# Antibody Fv variants against 6-carboxy-5,6,7,8-tetrahydropterin synthase

Target sequence: MFRITKEFHFSASHQLKDLPADHQCARLHGHNYIVEVELAGEELNEHGFVRDYHELAPLKRYIDDSFDHRHLNDVLGHDMVTAERLAKHFYDWCKERLPETSAVRVSETAKTWAEYRPAVQP

Starting Fv: VH: QVQLVQSGAEVKKPGASVKVSCKAFGYISELSKSHWVRQAPGQGLEWVGWIKIYNGDTNYAQKFQGRVTMTRDTSISTAYMELSRLRSDDTAVYYCARDDVYWFYLPIWGQGTMVTVSS VL: DIQMTQSPSSVSASVGDRVTIACRASESIGFYLNWYQQRPGKAPQLLIYAASRLQSGVPSRFSGSGSGTDFTLTINSLQPEDFATYYCQQDFSDPWTFGGGTKLEIK

Predicted starting complex, target first:
Amino acid sequence: MFRITKEFHFSASHQLKDLPADHQCARLHGHNYIVEVELAGEELNEHGFVRDYHELAPLKRYIDDSFDHRHLNDVLGHDMVTAERLAKHFYDWCKERLPETSAVRVSETAKTWAEYRPAVQP
Amino acid sequence: QVQLVQSGAEVKKPGASVKVSCKAFGYISELSKSHWVRQAPGQGLEWVGWIKIYNGDTNYAQKFQGRVTMTRDTSISTAYMELSRLRSDDTAVYYCARDDVYWFYLPIWGQGTMVTVSS
Amino acid sequence: DIQMTQSPSSVSASVGDRVTIACRASESIGFYLNWYQQRPGKAPQLLIYAASRLQSGVPSRFSGSGSGTDFTLTINSLQPEDFATYYCQQDFSDPWTFGGGTKLEIK
Repeated sequence: MFRITKEFHFSASHQLKDLPADHQCARLHGHNYIVEVELAGEELNEHGFVRDYHELAPLKRYIDDSFDHRHLNDVLGHDMVTAERLAKHFYDWCKERLPETSAVRVSETAKTWAEYRPAVQP
Repeated sequence: QVQLVQSGAEVKKPGASVKVSCKAFGYISELSKSHWVRQAPGQGLEWVGWIKIYNGDTNYAQKFQGRVTMTRDTSISTAYMELSRLRSDDTAVYYCARDDVYWFYLPIWGQGTMVTVSS
Repeated sequence: DIQMTQSPSSVSASVGDRVTIACRASESIGFYLNWYQQRPGKAPQLLIYAASRLQSGVPSRFSGSGSGTDFTLTINSLQPEDFATYYCQQDFSDPWTFGGGTKLEIK
């Protein structure tokens, strides 16, 4: 099993509206997000890659156009845009375009990560 | 139902400019870009560029860089394309189209505006 | 710029026939390939996006396949309304580019 990863960065605001009002994350605030996409494959292509990294360029365009410097509650139409939900959102986007997508991880703080990795079916 | 309605046909002389409008009716995400695509008579489709409705950022095909200007007026839901220093080979139908934010394809097209450049 | 080469430039066929149109990209574009139908005097209409996904309302006799550089549009059991010009188009990178078109004519 070969694995490769690529990181993408954006800045955005969100508010976790279902948390108690005195919770730190219940207020409007911003983060510098890191999105890490993992691709995995059993075989390499004719150039020795799982997938050429330039084929991830459309994800950067999606992030720059729709997420960067935006309010994530509005972007996703959701009151609770957590790192976990972002990880799933970007996983679904990538999987529909890149079959080798095995996981997506999202960090809000560079020290903590949320990962979406679907269960492997036998 | 979403519609894009473009301004009427134009006849211009070489060296002039033309400004085509594209008004949106119905809901379209502000994150969508307005694209412009032209088609010379009996020919294929040629991408001119896009404008991002949200902030006015543009990207033009190299062939048109320096001659095309795209703008928008969000208060009336209208995008514009202006092409200057017209030549006879700019004679074409000019379409506006809006992309899909998630998949990028062009689901919504205007009816087209014929621009004829003749001496 | 990514060049899109479409073949054939025209096809003559009868109602009920199966038609295949090819599109080749000058470099890999993954699955970022769309197909449009254009009837005379009308704007193009989306048929297929992401190489193989049918747009809502498009009949199932249309199908798309391919990835990377080689793509195919297939129309099974042609109907009278299918006689039009078909364009492939890549949305992988700017500038967006179209194939030269394939005119499908009734025999």

All structures and outcomes below are computational predictions, not measurements.

## H:L31I and H:Y102W

H:Leu31 grazes Asp65, Ser66 and Arg70 (H: and L: mark the sequentially numbered heavy and light chains; target residues are unprefixed). H:Tyr102 packs against Trp93 and Glu96, hydrogen-bonds to Glu96, and makes backbone hydrogen bonds to Trp93 and Arg97. Under these mutations, predicted affinity moves downward. No reliable binding pose emerges, so contacts cannot explain the loss.

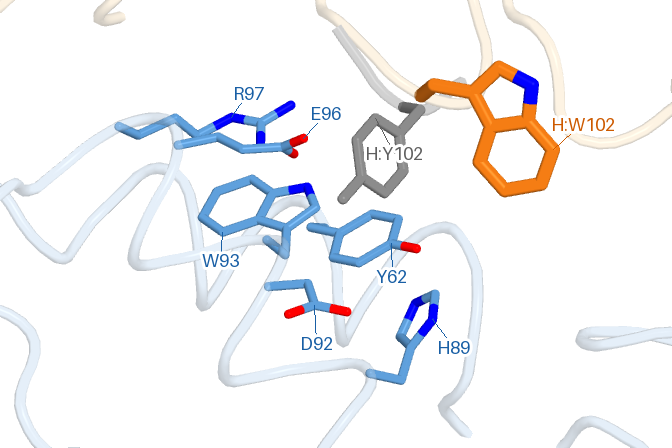
H:Y102W laid onto the baseline pose (old side chain gray, new orange, target residues blue), with Trp93, Glu96 and Arg97. Only one of the repeated predictions is pictured each time, with dashes for its possible hydrogen bonds; only those that persist from model to model count as bonds in the text.

## H:Y102R and H:F104S

H:Tyr102 lies against Trp93 and Glu96, and H:Phe104, also in CDR-H3, against Arg61, Tyr62 and Trp93. This variant is a far worse predicted binder than the baseline. Its placement is uncertain, but removing both rings probably strips packing from around Trp93.

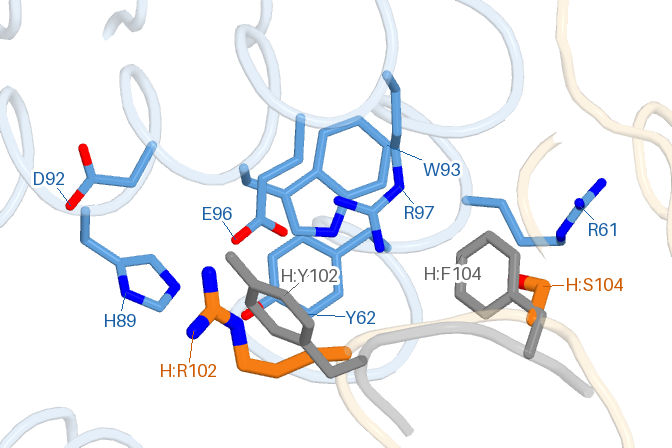
H:Y102R and H:F104S with Arg61, Tyr62, Trp93 and Glu96.

## H:L31D and H:F104T

H:Leu31 sits at the edge of Asp65, while H:Phe104 covers Tyr62 and Trp93. In this variant, the modelled hold on the target is much weaker. No dependable pose results; a small, polar threonine may replace the ring poorly, and aspartate could repel Asp65.

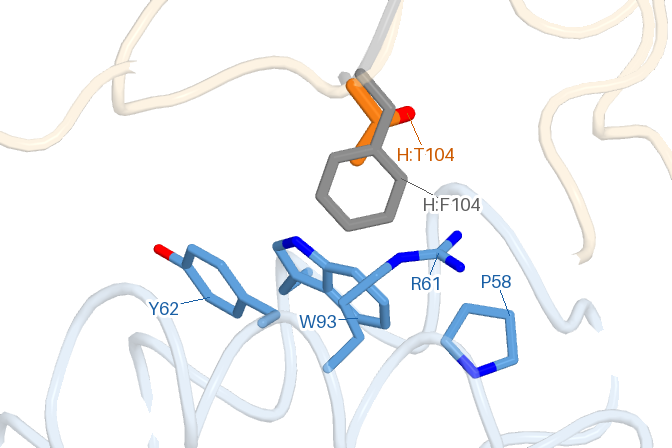
H:F104T laid onto the baseline pose, with Arg61, Tyr62 and Trp93.

## L:F92V and L:S93L

In CDR-L3, L:Phe92 rests on Glu55 and Pro58 and hydrogen-bonds through its backbone to Arg61, which L:Ser93 only brushes. The prediction: essentially no change in binding, and the baseline stays. L:Val92 keeps Pro58 and the backbone bond, L:Leu93 meets His54, and L:Ser28 gains a backbone hydrogen bond to His54. These gains may offset the lost Glu55 packing.

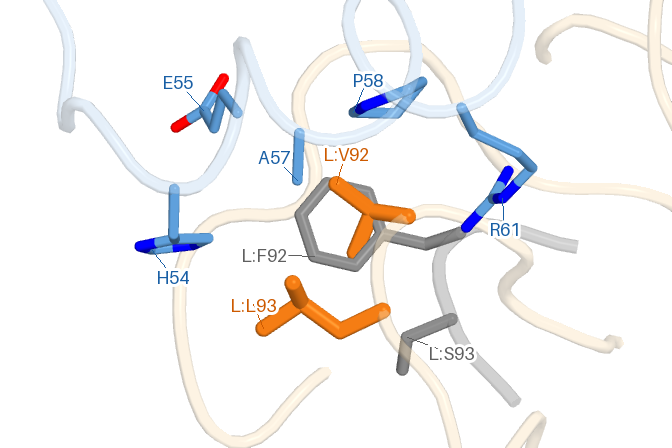
L:F92V and L:S93L with His54, Glu55, Pro58 and Arg61.

## H:K52N, L:F31W and L:S93E

H:Lys52 forms a salt bridge with Asp65, L:Phe31 contacts Pro99, and L:Ser93 skims Arg61. Under these mutations, the interface is expected to become much weaker. The complex cannot be modelled confidently. Losing the charge that pairs with Asp65 is one plausible cause.

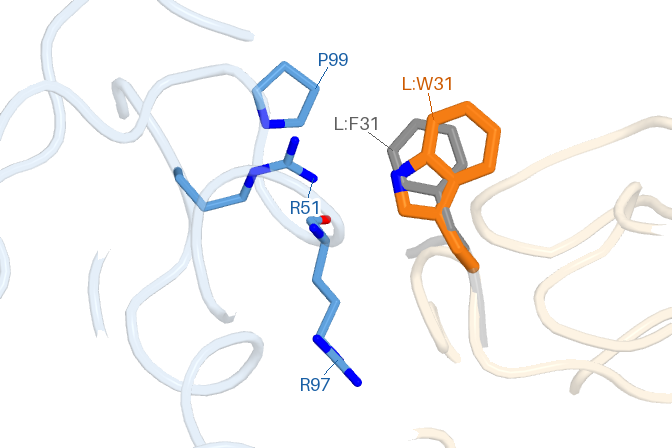
L:F31W with Arg51, Arg97 and Pro99.

## H:K33H and H:F104S

H:Lys33 in CDR-H1 also pairs with Asp65, and H:Phe104 contacts Arg61, Tyr62 and Trp93. With both replaced, computed affinity moves sharply downward. The pose is unresolved, but a mostly neutral histidine and a small serine would likely sacrifice both the salt bridge and the aromatic packing.

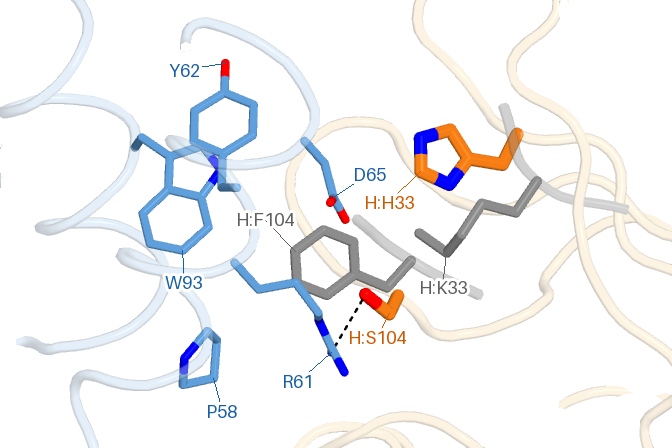
H:K33H and H:F104S with Arg61, Tyr62, Asp65 and Trp93.

## H:F104L and L:S93P

H:Phe104 nestles against Arg61, Tyr62 and Trp93, whereas L:Ser93 hardly reaches Arg61. The variant is predicted to bind far worse than the baseline. No trustworthy pose is available. Leucine may be hydrophobic without having a suitable shape, or proline may distort CDR-L3.

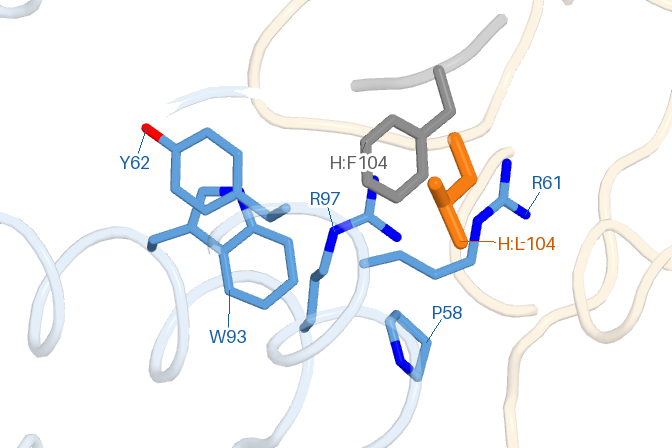
H:F104L with Pro58, Arg61, Tyr62 and Trp93.

## L:S28N and L:F92Y

L:Ser28 hydrogen-bonds to Glu55, and L:Phe92 lies over Glu55 and Pro58. In this variant, the predicted hold is much weaker. Both substitutions are chemically modest, and without a reliable pose the size of the loss remains unexplained.

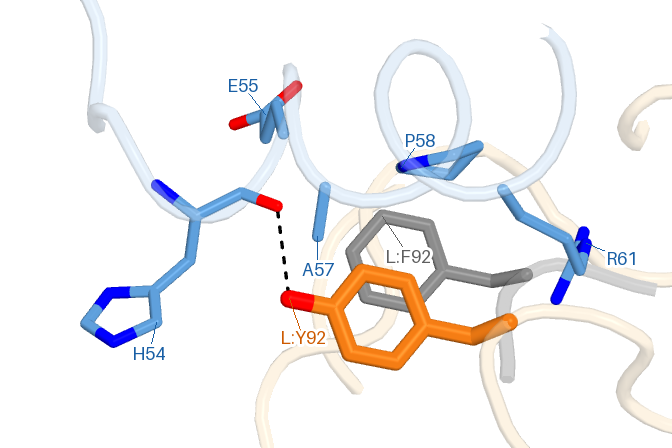
L:F92Y with His54, Glu55, Pro58 and Arg61.

## H:Y102I and L:D94E

H:Tyr102 engages Trp93, Glu96 and Arg97, while L:Asp94 has marginal contact with Arg61. The computed result: a far worse binder. The geometry is uncertain, though isoleucine lacks the ring and hydroxyl that probably suit Trp93 and Glu96.

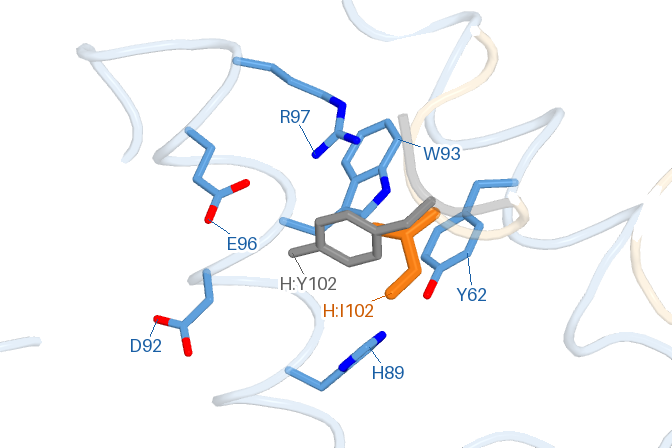
H:Y102I with Trp93, Glu96 and Arg97.

## H:Y54E and H:Y105S

H:Tyr54 in CDR-H2 leans on Arg70; H:Tyr105 has no persistent target contact. Under these mutations, the modelled interface becomes much stronger, and the variant becomes the baseline. H:Glu54 forms a salt bridge with Arg70, a likely source of the gain. H:Ser105 also lacks steady contact, but an indirect effect on CDR-H3 cannot be excluded.

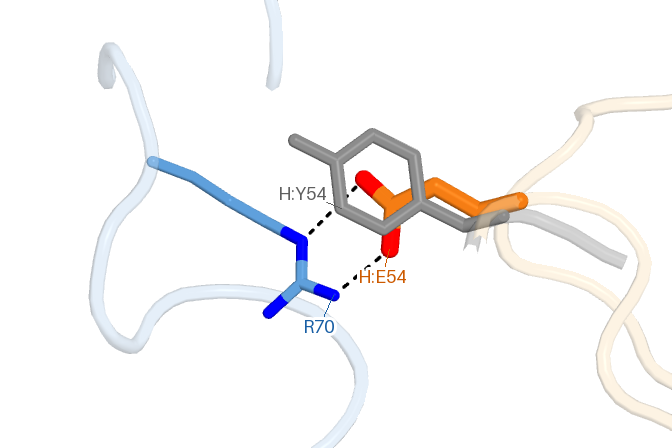
H:Y54E with Arg70.

## H:V101Y and H:F104G

H:Val101 lightly touches Tyr62 and Ser66, and H:Phe104 packs against Arg61, Tyr62 and Trp93. Under this pair, predicted affinity falls steeply. No pose is well supported. Glycine removes the side chain and may loosen the loop, while tyrosine could crowd its neighbors.

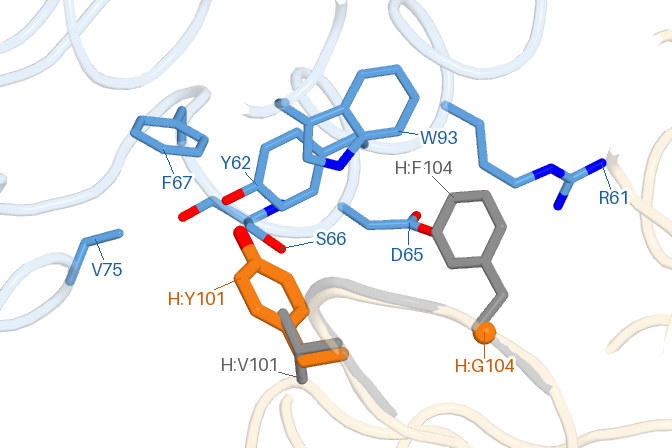
H:V101Y and H:F104G laid onto the baseline pose, with Tyr62, Ser66 and Trp93.

## L:F31V and L:D94S

In the baseline, L:Phe31 contacts Arg97 and Pro99, and L:Asp94 grazes Arg61. This variant is a better predicted binder, and both mutations are carried forward. L:Val31 retains only Arg97, and L:Ser94 makes no lasting contact, so the contacts do not explain the improvement.

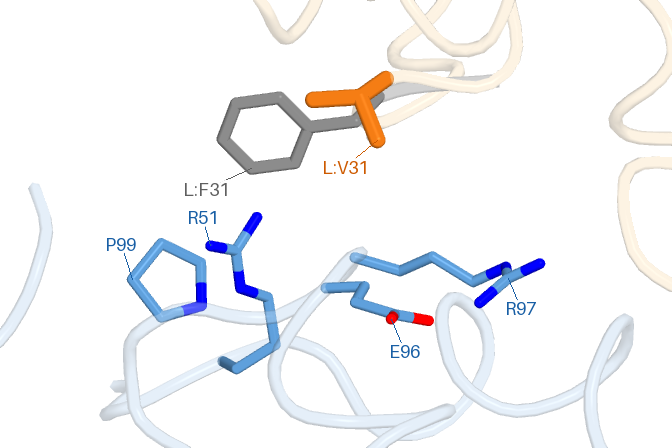
L:F31V with Glu96, Arg97 and Pro99.

## H:Y102R and L:P95T

H:Tyr102 now packs against Tyr62 as well as Trp93 and Glu96; L:Pro95 has no stable target contact. In this variant, the computed hold is much weaker. H:Arg102 keeps the backbone bonds and Trp93 contact and forms a salt bridge with Glu96, but loses packing against Tyr62 and Glu96. Nearby, H:Phe104 loses Arg61 and L:Tyr32 gains Trp93. The charge pair seems a poor substitute for the ring, although losing proline may also matter.

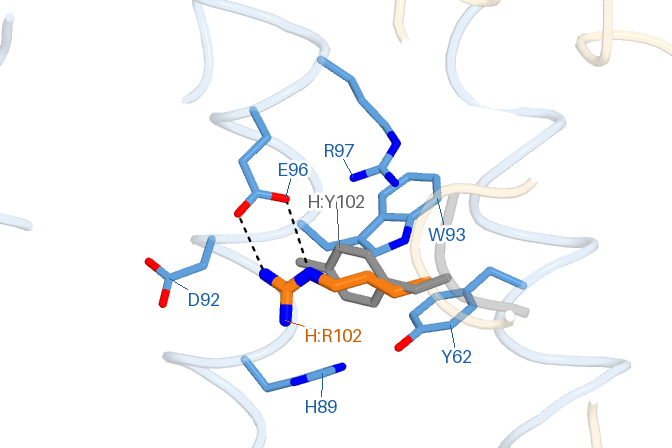
H:Y102R with Tyr62, Trp93, Glu96 and Arg97.

## H:F104M and L:V31E

H:Phe104 sits against Arg61, Tyr62 and Trp93, and L:Val31 against Arg97. The prediction: a far worse binder. Its pose is too uncertain to show whether glutamate pairs with Arg97. Flexible methionine may fit the aromatic patch less well than a flat ring.

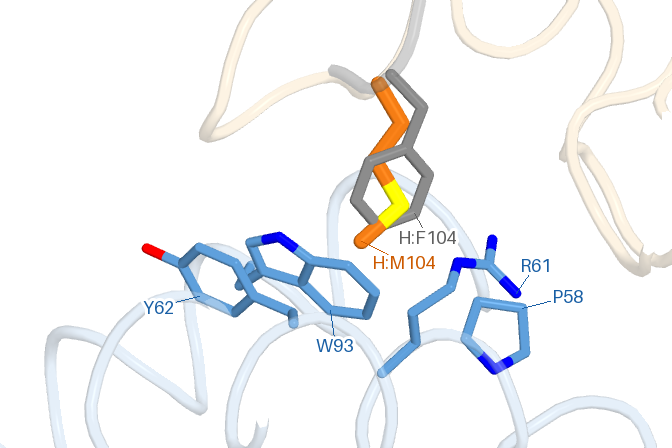
H:F104M with Pro58, Arg61, Tyr62 and Trp93.

## H:V101Q, L:F92V and L:S93W

H:Val101 brushes Tyr62 and Ser66, L:Phe92 covers His54, Glu55 and Pro58, and L:Ser93 skims Arg61. Under these mutations, the predicted interface becomes much weaker. H:Gln101 remains peripheral, L:Val92 keeps only its backbone bond to Arg61, and L:Trp93 meets Ala57. Other residues gain contacts with His54, Glu55 and Pro58, while L:Arg53 loses Glu96. Lost packing may contribute, but L:F92V is tolerated alongside L:S93L, which suggests that context matters.

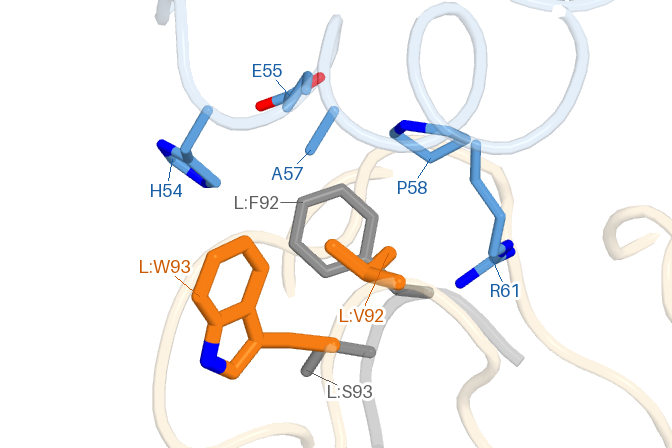
L:F92V and L:S93W with His54, Glu55, Ala57 and Pro58.

## H:E54Y, H:D99E and L:Y32F

H:Glu54 pairs with Arg70, H:Asp99 has no steady target contact, and L:Tyr32 rests on Pro58 and Arg97. Under these mutations, predicted affinity moves upward, and all three are kept. The restored H:Tyr54 packs against Arg70 while H:Glu30 takes over the salt bridge, and L:Phe32 adds Trp93 to its contacts. H:Lys52 is no longer close to the like-charged Arg70, although H:Glu99 now approaches Asp65 and H:Lys33 approaches Arg61. Added packing with a preserved charge pair may outweigh those repulsions.

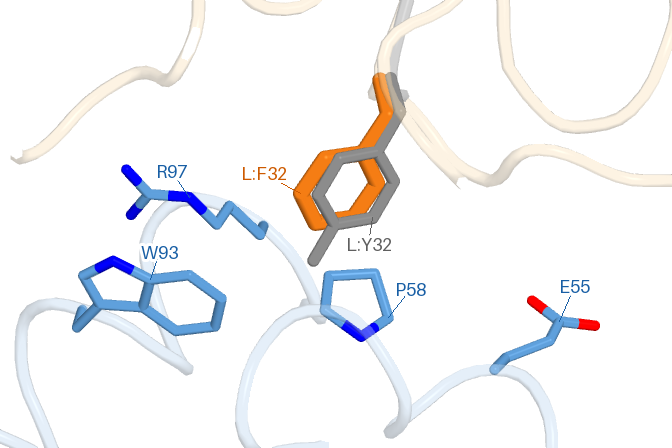
L:Y32F with Glu55, Pro58, Trp93 and Arg97.

## Final design and target preferences

The last variant is the best overall and is predicted to bind far better than the start, with a confidently modelled interface. It carries H:D99E, H:Y105S, L:F31V, L:Y32F and L:D94S.

Final Fv: VH: QVQLVQSGAEVKKPGASVKVSCKAFGYISELSKSHWVRQAPGQGLEWVGWIKIYNGDTNYAQKFQGRVTMTRDTSISTAYMELSRLRSDDTAVYYCAREDVYWFSLPIWGQGTMVTVSS VL: DIQMTQSPSSVSASVGDRVTIACRASESIGVFLNWYQQRPGKAPQLLIYAASRLQSGVPSRFSGSGSGTDFTLTINSLQPEDFATYYCQQDFSSPWTFGGGTKLEIK

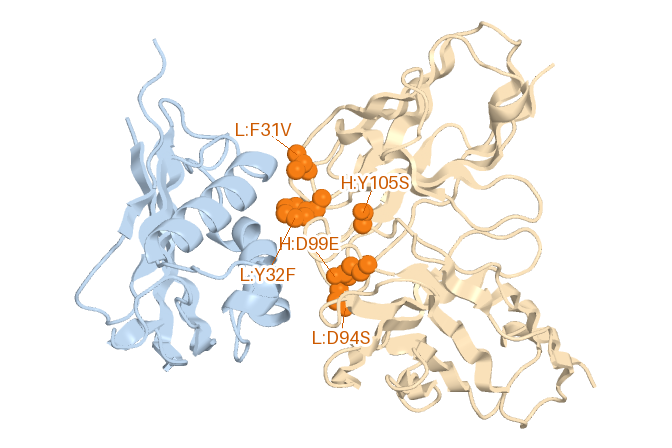
The final complex, with the target pale blue, the binder pale orange and side chains that differ from the start as orange spheres.

The predictions favor aromatic side chains against the helical surface formed by Pro58, Arg61, Tyr62, Trp93, Glu96 and Arg97. H:Tyr102, H:Trp103 and H:Phe104 cover this patch, flanked by L:Phe32 and L:Phe92, while the CDR-L3 backbone hydrogen-bonds to Arg61. Every variant replacing H:Tyr102 or H:Phe104 fares worse, even with tryptophan at the former or leucine at the latter, although each includes another mutation.

Beside this patch, the predictions favor complementary charges: H:Lys33 and H:Lys52 for Asp65, and a glutamate at heavy-chain position 30 or 54 for Arg70. Smaller residues suffice at light-chain positions 31 and 94. The changes to avoid appear to be trading the CDR-H3 contact rings for small, aliphatic or charged side chains, and removing either lysine partner of Asp65.